Design review: a minibinder against a Rhizorhabdus DUF3168 protein

The starting design is a 77-residue minibinder that lays its second and third helices across a face made largely of strands on the target, a DUF3168 domain-containing protein from Rhizorhabdus. All structures and outcomes here are computed, and none has been checked by experiment.

Target sequence: MEEWLRAKMLASAGITAIAGNHVDWGLRPAGDQMPGIGLTVISNPLARRMTGKPTWRDARVQADCWATTPGEAIRLGRAIEDQFEGLRETVDGKKYRVFVIDADGKTEPDAARIAHRAQVDLRISYQV

Starting design: LEFLRRQLDAGVDPDVFYYFVKEYDRGLLRRYKREREENRERGRGRDREREREIDREFEREAREMDRVYIEFLERYD

In silico complex, binder last:
Amino acid sequence: MEEWLRAKMLASAGITAIAGNHVDWGLRPAGDQMPGIGLTVISNPLARRMTGKPTWRDARVQADCWATTPGEAIRLGRAIEDQFEGLRETVDGKKYRVFVIDADGKTEPDAARIAHRAQVDLRISYQV
Amino acid sequence: LEFLRRQLDAGVDPDVFYYFVKEYDRGLLRRYKREREENRERGRGRDREREREIDREFEREAREMDRVYIEFLERYD
């Protein structure tokens, strides 16, 4: 799931037009990596089935959209929403289903430096 | 969550159920983040035990919701 999500964002024209290749797990972009997207797993509980082989898992992923202006951070978040809301995809016979859980349309400055962050939360259901 | 279970068992329109899932998930996640932030602002040793309690509660609720949503996916997807 992690590799799929990062690759999907990097293949998205709308996302890469703003963030380029600055998309990674645990990324907090510095200087020349802005705009950029930092990805964090909020939850990904193991599926429990009596057969011992789960068919679906759920992940909740936070995407932090960093930019030097609030407008660009918001536009990057919107690009994620546009790419992922309602996404249905099959890769190597495994299904992926995504929806946007929440999107904060307001940016929050980082007290440590001049940067703005908008958050988009994704729910990713996928077959294992 | 009992509401979501009842809707699934009643065979509600898949698009309507999808809307309910999104609303519940958003509420769950917003509450989790709010509780974590409020606890972090207090920043004491007892607050770390509270943090684990917040995480465990969230994980329990998320697992229950995920079970319901996976049943939906298995029926309609």

On the binder's helix 2, Y18, V21 and K22 gather around target F99, with K22 also paired to target E85. Binder L29 rests against target I42, I101 and D121, and binder K33 reaches target Q62 and D121. Binder D25 and, from helix 3, D66 both form salt bridges with target R60 and R123. Further along, binder I70 and L73 lie against target W56, and the terminal D77 meets target R88, K95 and R97. Each mutant is made from, and compared with, the parent, meaning the best design so far.

With K33Y/A62V/M65D/D66N, predicted binding rises. Y33 trades the lysine's salt bridge for hydrogen bonds to target Q62, Q119 and D121. V62 fills space against target P45 and R60 that alanine hardly reached. D65 takes up salt bridges to target R60 and R123, while N66 hydrogen-bonds to those arginines without holding a negative charge beside target D58. Each swap is chemically plausible, but they arrive together and none can claim the gain alone. This mutant becomes the parent.

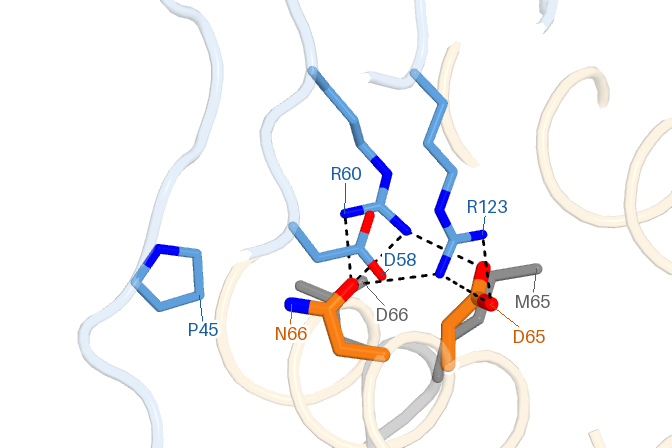
D66N and M65D near target P45, D58, R60 and R123, with old side chains in gray, new ones in orange and target residues in blue. Each close-up shows one of several predicted models, with close polar atoms joined by dashes; the text goes by what most predictions agree on, which may be fewer bonds.

The model says L29Q/E59D/Y69I/L73F likely weakens binding sharply. Polar Q29 only grazes target I101 and D121, where leucine sat firmly, and F73 leaves target W56 for R97, F99 and S125. I69 keeps the tyrosine's partners, and position 59 has little contact either way. The lost nonpolar contacts at 29 and 73 are the natural suspects.

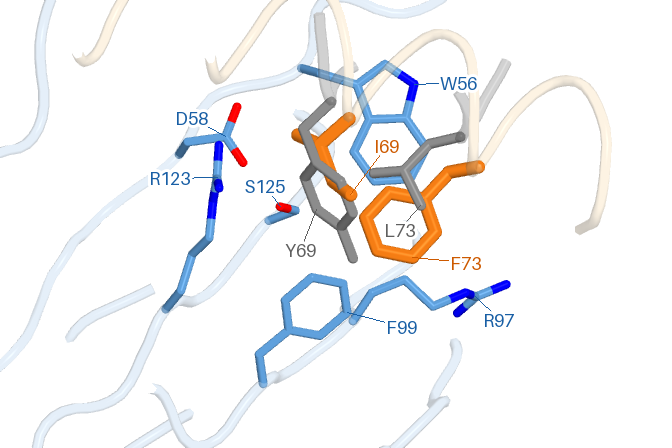
Y69I and L73F, with target W56, D58, R97, F99, R123 and S125.

My read on R63Y/L73F is a large loss in predicted affinity. Y63 gives up the arginine's contact with target P45 and gains almost nothing. F73 again abandons target W56, this time for R97 and S125. The repeat suggests that the ring fits poorly in leucine's place, though the swap at 63 may contribute.

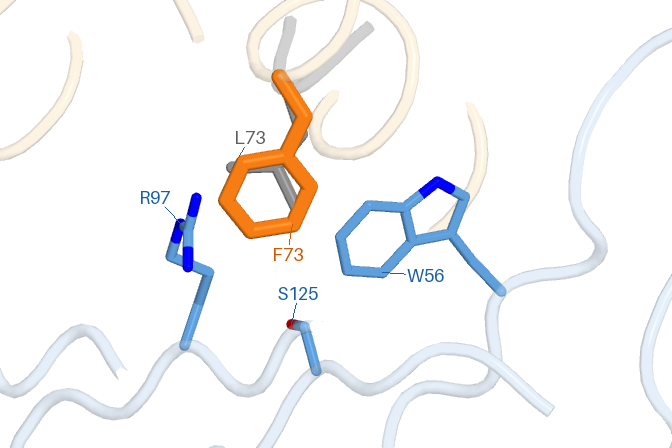
L73F, with target W56, R97 and S125.

For Y33K/D77W, modelled binding drops. Position 33 returns to its starting contacts and loses the hydrogen bond to target Q119. At the binder's tail, W77 spreads over target W56, R88, K95, Y96 and R97 but forfeits the aspartate's salt bridges. Broader contact may be a poor trade for charge pairing on so basic a patch, although the two swaps cannot be separated.

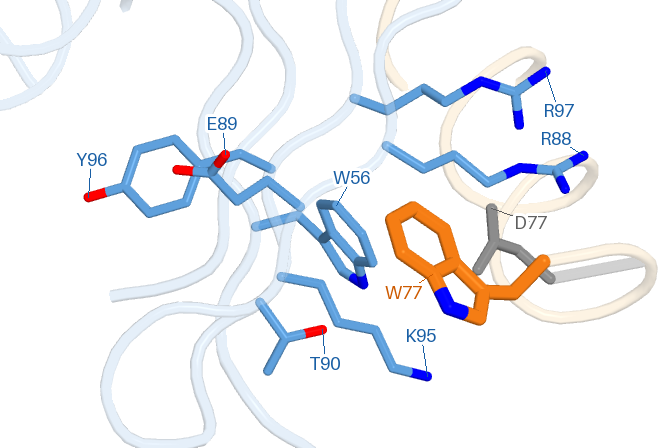
D77W, with target W56, R88, E89, T90, K95, Y96 and R97.

According to the model, R26N/Y33H/Y69F/E74Q likely diminishes binding a great deal. N26 loses the arginine's salt bridge to target D102 and its hydrogen bond to the backbone of target I101. H33 still bonds to target Q119 and D121 but no longer to Q62. Q74 slips off target W56, while F69 keeps the same neighbors. Several modest losses probably add up.

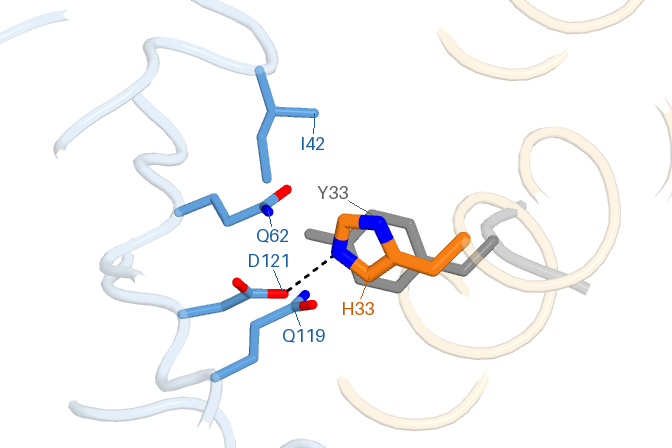
Y33H, with target I42, Q62, Q119 and D121.

I read L73T as a steep loss in predicted affinity. Threonine, shorter and more polar, lets go of target W56 and only brushes R97. As a lone swap, this shows that position 73 matters in its own right, probably because leucine has the length and shape to cover the indole.

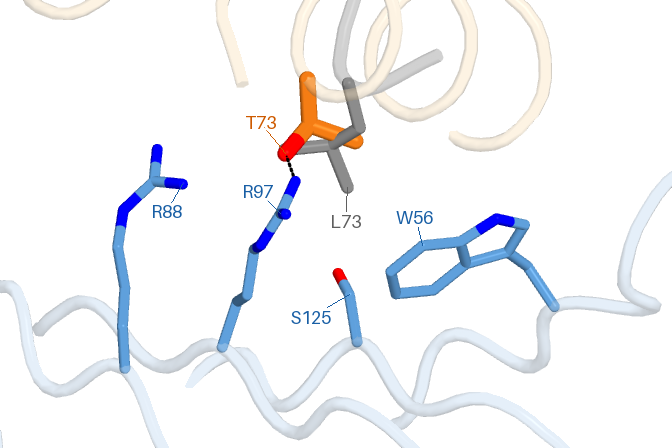
L73T, with target W56, R88, R97 and S125.

With K22Y, binding falls in the model. Tyrosine still lies against target F99 but cannot replace the salt bridge to target E85, and binder Y18 loses its own contact with F99. Lysine seems to do two jobs here, offering its hydrocarbon stem to the ring and its charged tip to the acid.

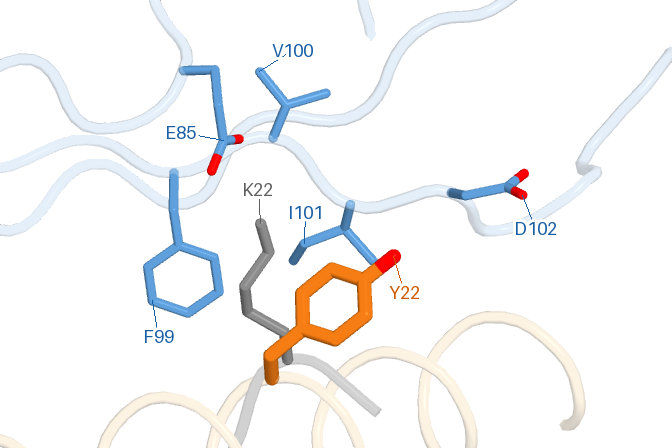
K22Y, with target E85, F99, V100, I101 and D102.

The model suggests that D65A has no real effect on binding. The salt bridges from 65 to target R60 and R123 disappear, while binder V62 picks up target S43 and binder N66 bonds to the backbone of target D58. Those contacts may compensate, or binder D25 may already satisfy the arginines. The parent keeps D65, but its charge looks dispensable.

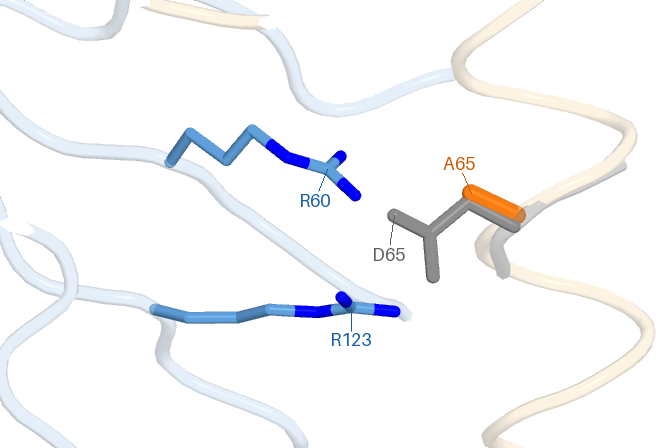
D65A, with target R60 and R123.

My reading of V62R is a large drop in expected affinity. The arginine gains a hydrogen bond to target S43, but it leaves target P45 and brings a positive charge close to target R60 and R123. Repulsion, along with the loss of valine's compact fit, likely outweighs the new bond.

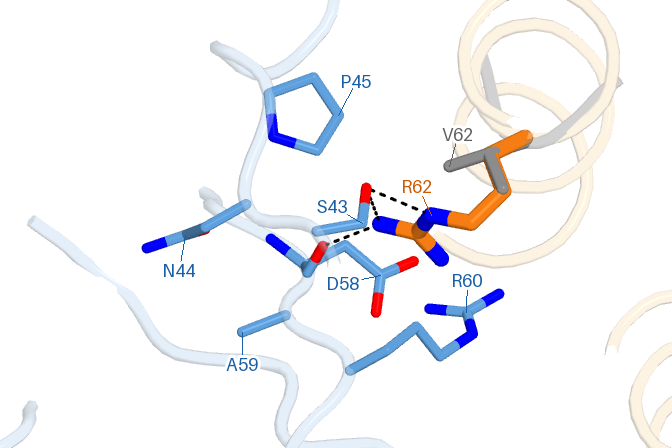
V62R, with target S43, N44, P45, D58, A59 and R60.

With D25E/R63H, predicted binding goes down. E25 retains the salt bridges to target R60 and R123 and adds contact with target F99 and I101. H63 stays against target P45, as arginine did. The contacts do not explain this loss.

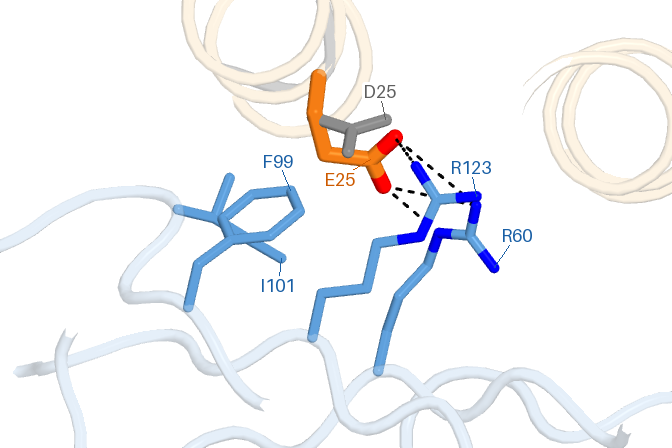
D25E, with target R60, F99, I101 and R123.

By the model's account, R30H/E59K/Y69L/I70M likely weakens binding severely. The mutant cannot be placed reliably on the target, so there are no new contacts to read. In the parent, R30 pairs with target D102, Y69 lies against target F99 and R123, I70 meets target W56, and E59 is peripheral. Which change does the damage is unknown.

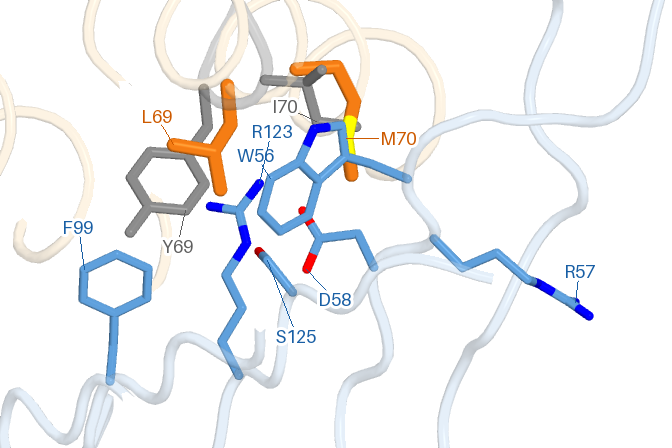
Y69L and I70M, with target W56, R57, D58, F99, R123 and S125.

I take D25E/Y33M to be a probable loss in modelled affinity. M33 finds target I42 but cannot make tyrosine's hydrogen bonds to target Q62, Q119 and D121. E25 again keeps its salt bridges and touches more surface. The missing polar bonds are the visible cost, though both mutants carrying E25 fare worse, so the longer acid may share the blame.

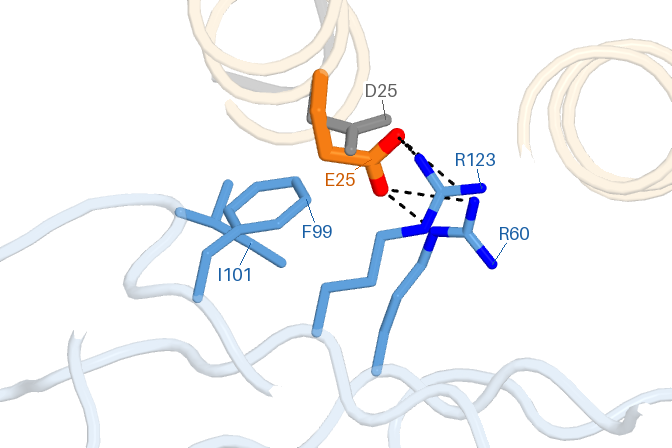
D25E, with target R60, F99, I101 and R123.

With F58Y/I70R, binding improves in the model. R70 keeps isoleucine's contact with target W56, adds a hydrogen bond to that residue's backbone and forms a salt bridge with target D58. Binder Y58 actually loosens its hold on target I42, while binder E59 gains a hydrogen bond to target S43. The arginine is the more obvious explanation, but neither swap is tested alone. Both carry forward into the new parent.

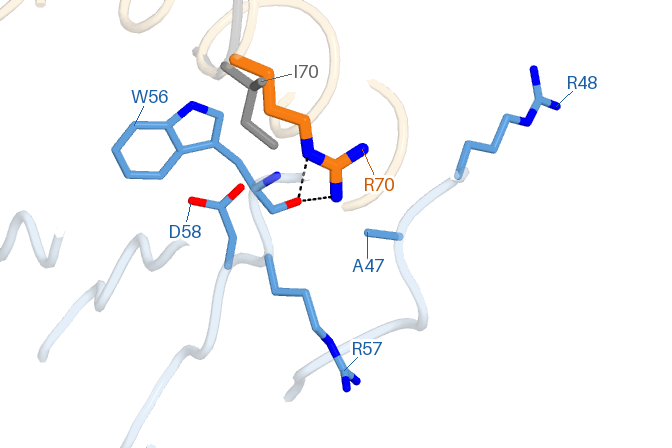
I70R, with target A47, R48, W56, R57 and D58.

The model indicates that D77F likely diminishes binding. Phenylalanine leans on target R88, and the backbone at 77 hydrogen-bonds to target K95, but the salt bridges to target R88, K95 and R97 are gone. This lone swap supports the inference from the tryptophan mutant that the patch prefers an acid to a ring.

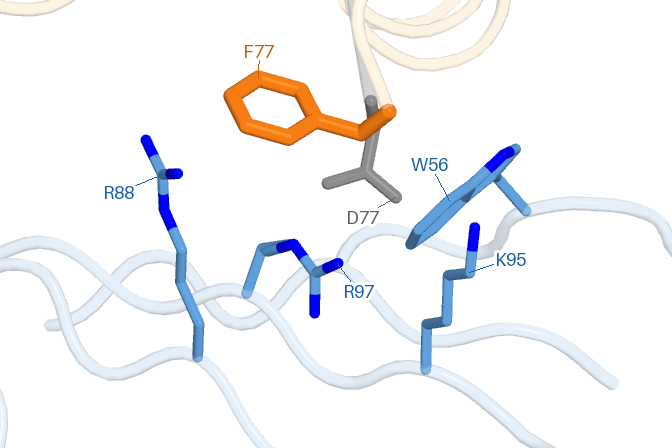
D77F, with target W56, R88, K95 and R97.

My read on V21A is a probable gain in predicted affinity. Valine touched target F99, whereas alanine has no consistent contact with the target. Elsewhere, binder D25 gains contact with target I101, and binder Y32 with target I42. The smaller side chain may let helix 2 settle more closely, and alanine also favors a helix more than valine does. This mutant becomes the parent.

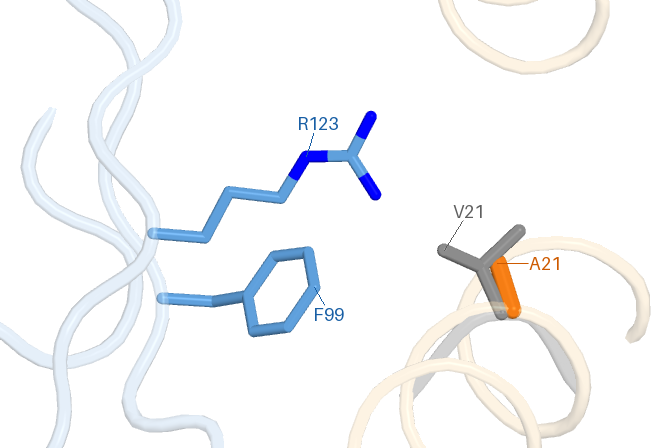
V21A, with target F99 and R123.

For E59R/V62M, computed binding declines. R59 loses the hydrogen bond to target S43 and finds no lasting partner. M62 keeps target R60 but shifts from P45 to S43, much as arginine did at this position. Long side chains at 62 may simply miss the proline, although the change at 59 could account for the result too.

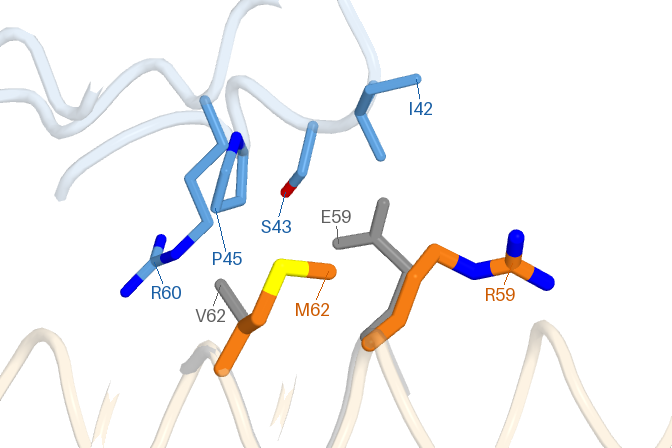
V62M and E59R, with target I42, S43, P45 and R60.

Going by the model, Y32F/D65L/Y69S/D77Q likely cuts binding sharply. F32 holds on to target I42, and L65 sheds salt bridges that earlier looked dispensable. S69 hydrogen-bonds to target R123 but no longer covers F99, and binder K22 and D25 lose that ring as well. Neutral Q77 disengages from the target's basic patch. The swaps at 69 and 77 seem the likeliest causes.

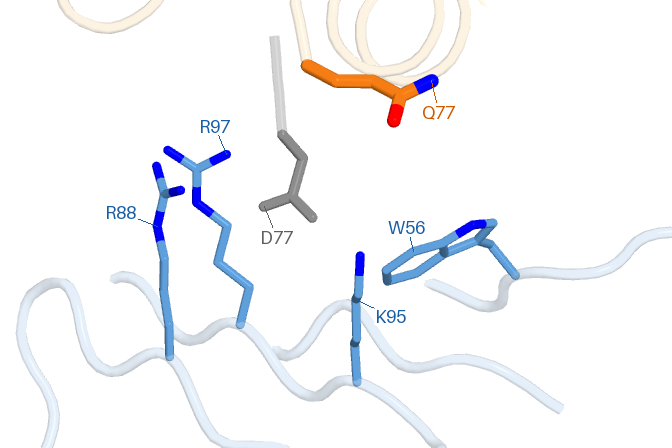
D77Q, with target W56, R88, K95 and R97.

I read L29I/Y58I/R63A/Y69Q as a major loss in expected affinity. The model finds no dependable arrangement for the complex. The swaps alter residues that lie against target I101 and D121 (L29), P45 (R63), and F99 and R123 (Y69), along with the loosely engaged Y58. Two new beta-branched side chains could also strain the helices, but no cause can be singled out.

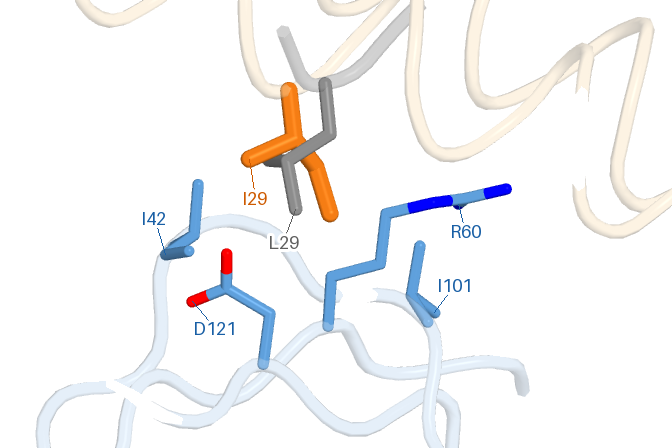
L29I, with target I42, R60, I101 and D121.

With K22F/L73Y, predicted binding falls a long way. F22, like tyrosine before it, keeps target F99 and loses the salt bridge to target E85. Y73 stays on target W56 and hydrogen-bonds to S125, yet binder D25 and R26 lose contact with target I101, and D25 with F99. Touching W56 is evidently no guarantee, and the bulkier rings may disturb how the helices sit.

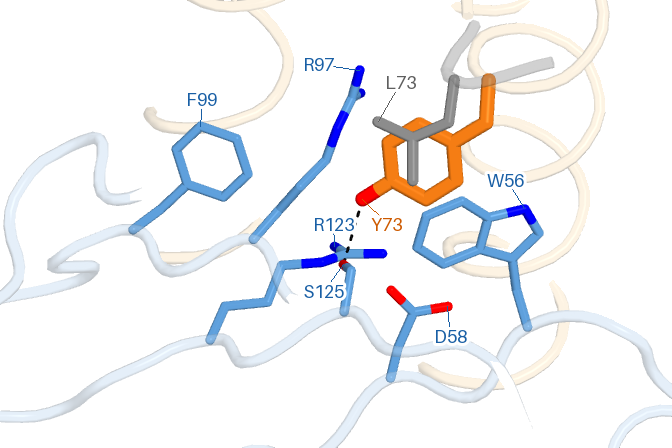
L73Y, with target W56, D58, R97, F99, R123 and S125.

The best design overall carries V21A/K33Y/F58Y/A62V/M65D/D66N/I70R. Its predicted binding is far better than that of the starting design, and the model is confident in its interface.

Final design: LEFLRRQLDAGVDPDVFYYFAKEYDRGLLRRYYREREENRERGRGRDREREREIDREYEREVREDNRVYREFLERYD

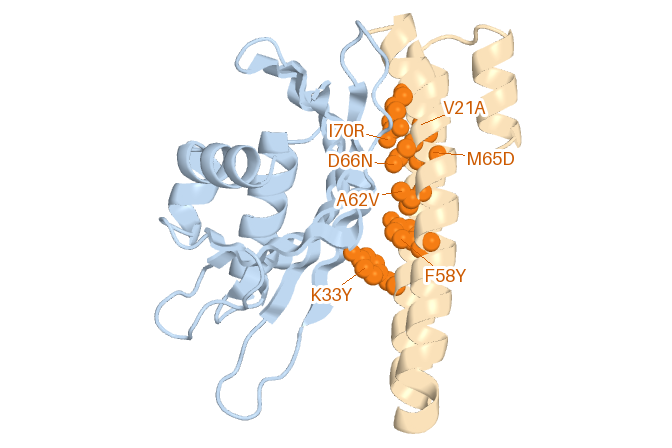
The whole final complex, with the target in pale blue, the binder in pale orange and side chains that differ from the start as orange spheres.

The predictions favor a binder that matches this face's charges while covering its exposed rings with side chains of the right size. The firmest evidence comes from single swaps. Binder position 73 wants leucine against target W56, and position 77 an acid for target R88, K95 and R97. Position 22 wants lysine spanning target F99 and E85, with a small residue beside it at 21. Position 62 does best with valine against target P45 and R60.

Support for the rest comes from combined swaps and is less certain. The predictions favor aspartate at binder position 25 for target R60 and R123, leucine at 29 against target I101, and tyrosine at 33 bonding to target Q62 and D121. They also favor tyrosine at 69 over target F99 and R123, neutral asparagine at 66 beside target D58, and arginine at 70 along target W56, though its salt bridge to D58 does not persist in the final model. Position 65 tolerates alanine.

The changes to avoid, on these predictions, are a positive charge at 62 near the target's arginines, rings in place of the charges at 22 and 77, and either threonine or an aromatic at 73. Added contact alone is a poor guide, since several side chains that touch more of this target belong to mutants predicted to bind less well.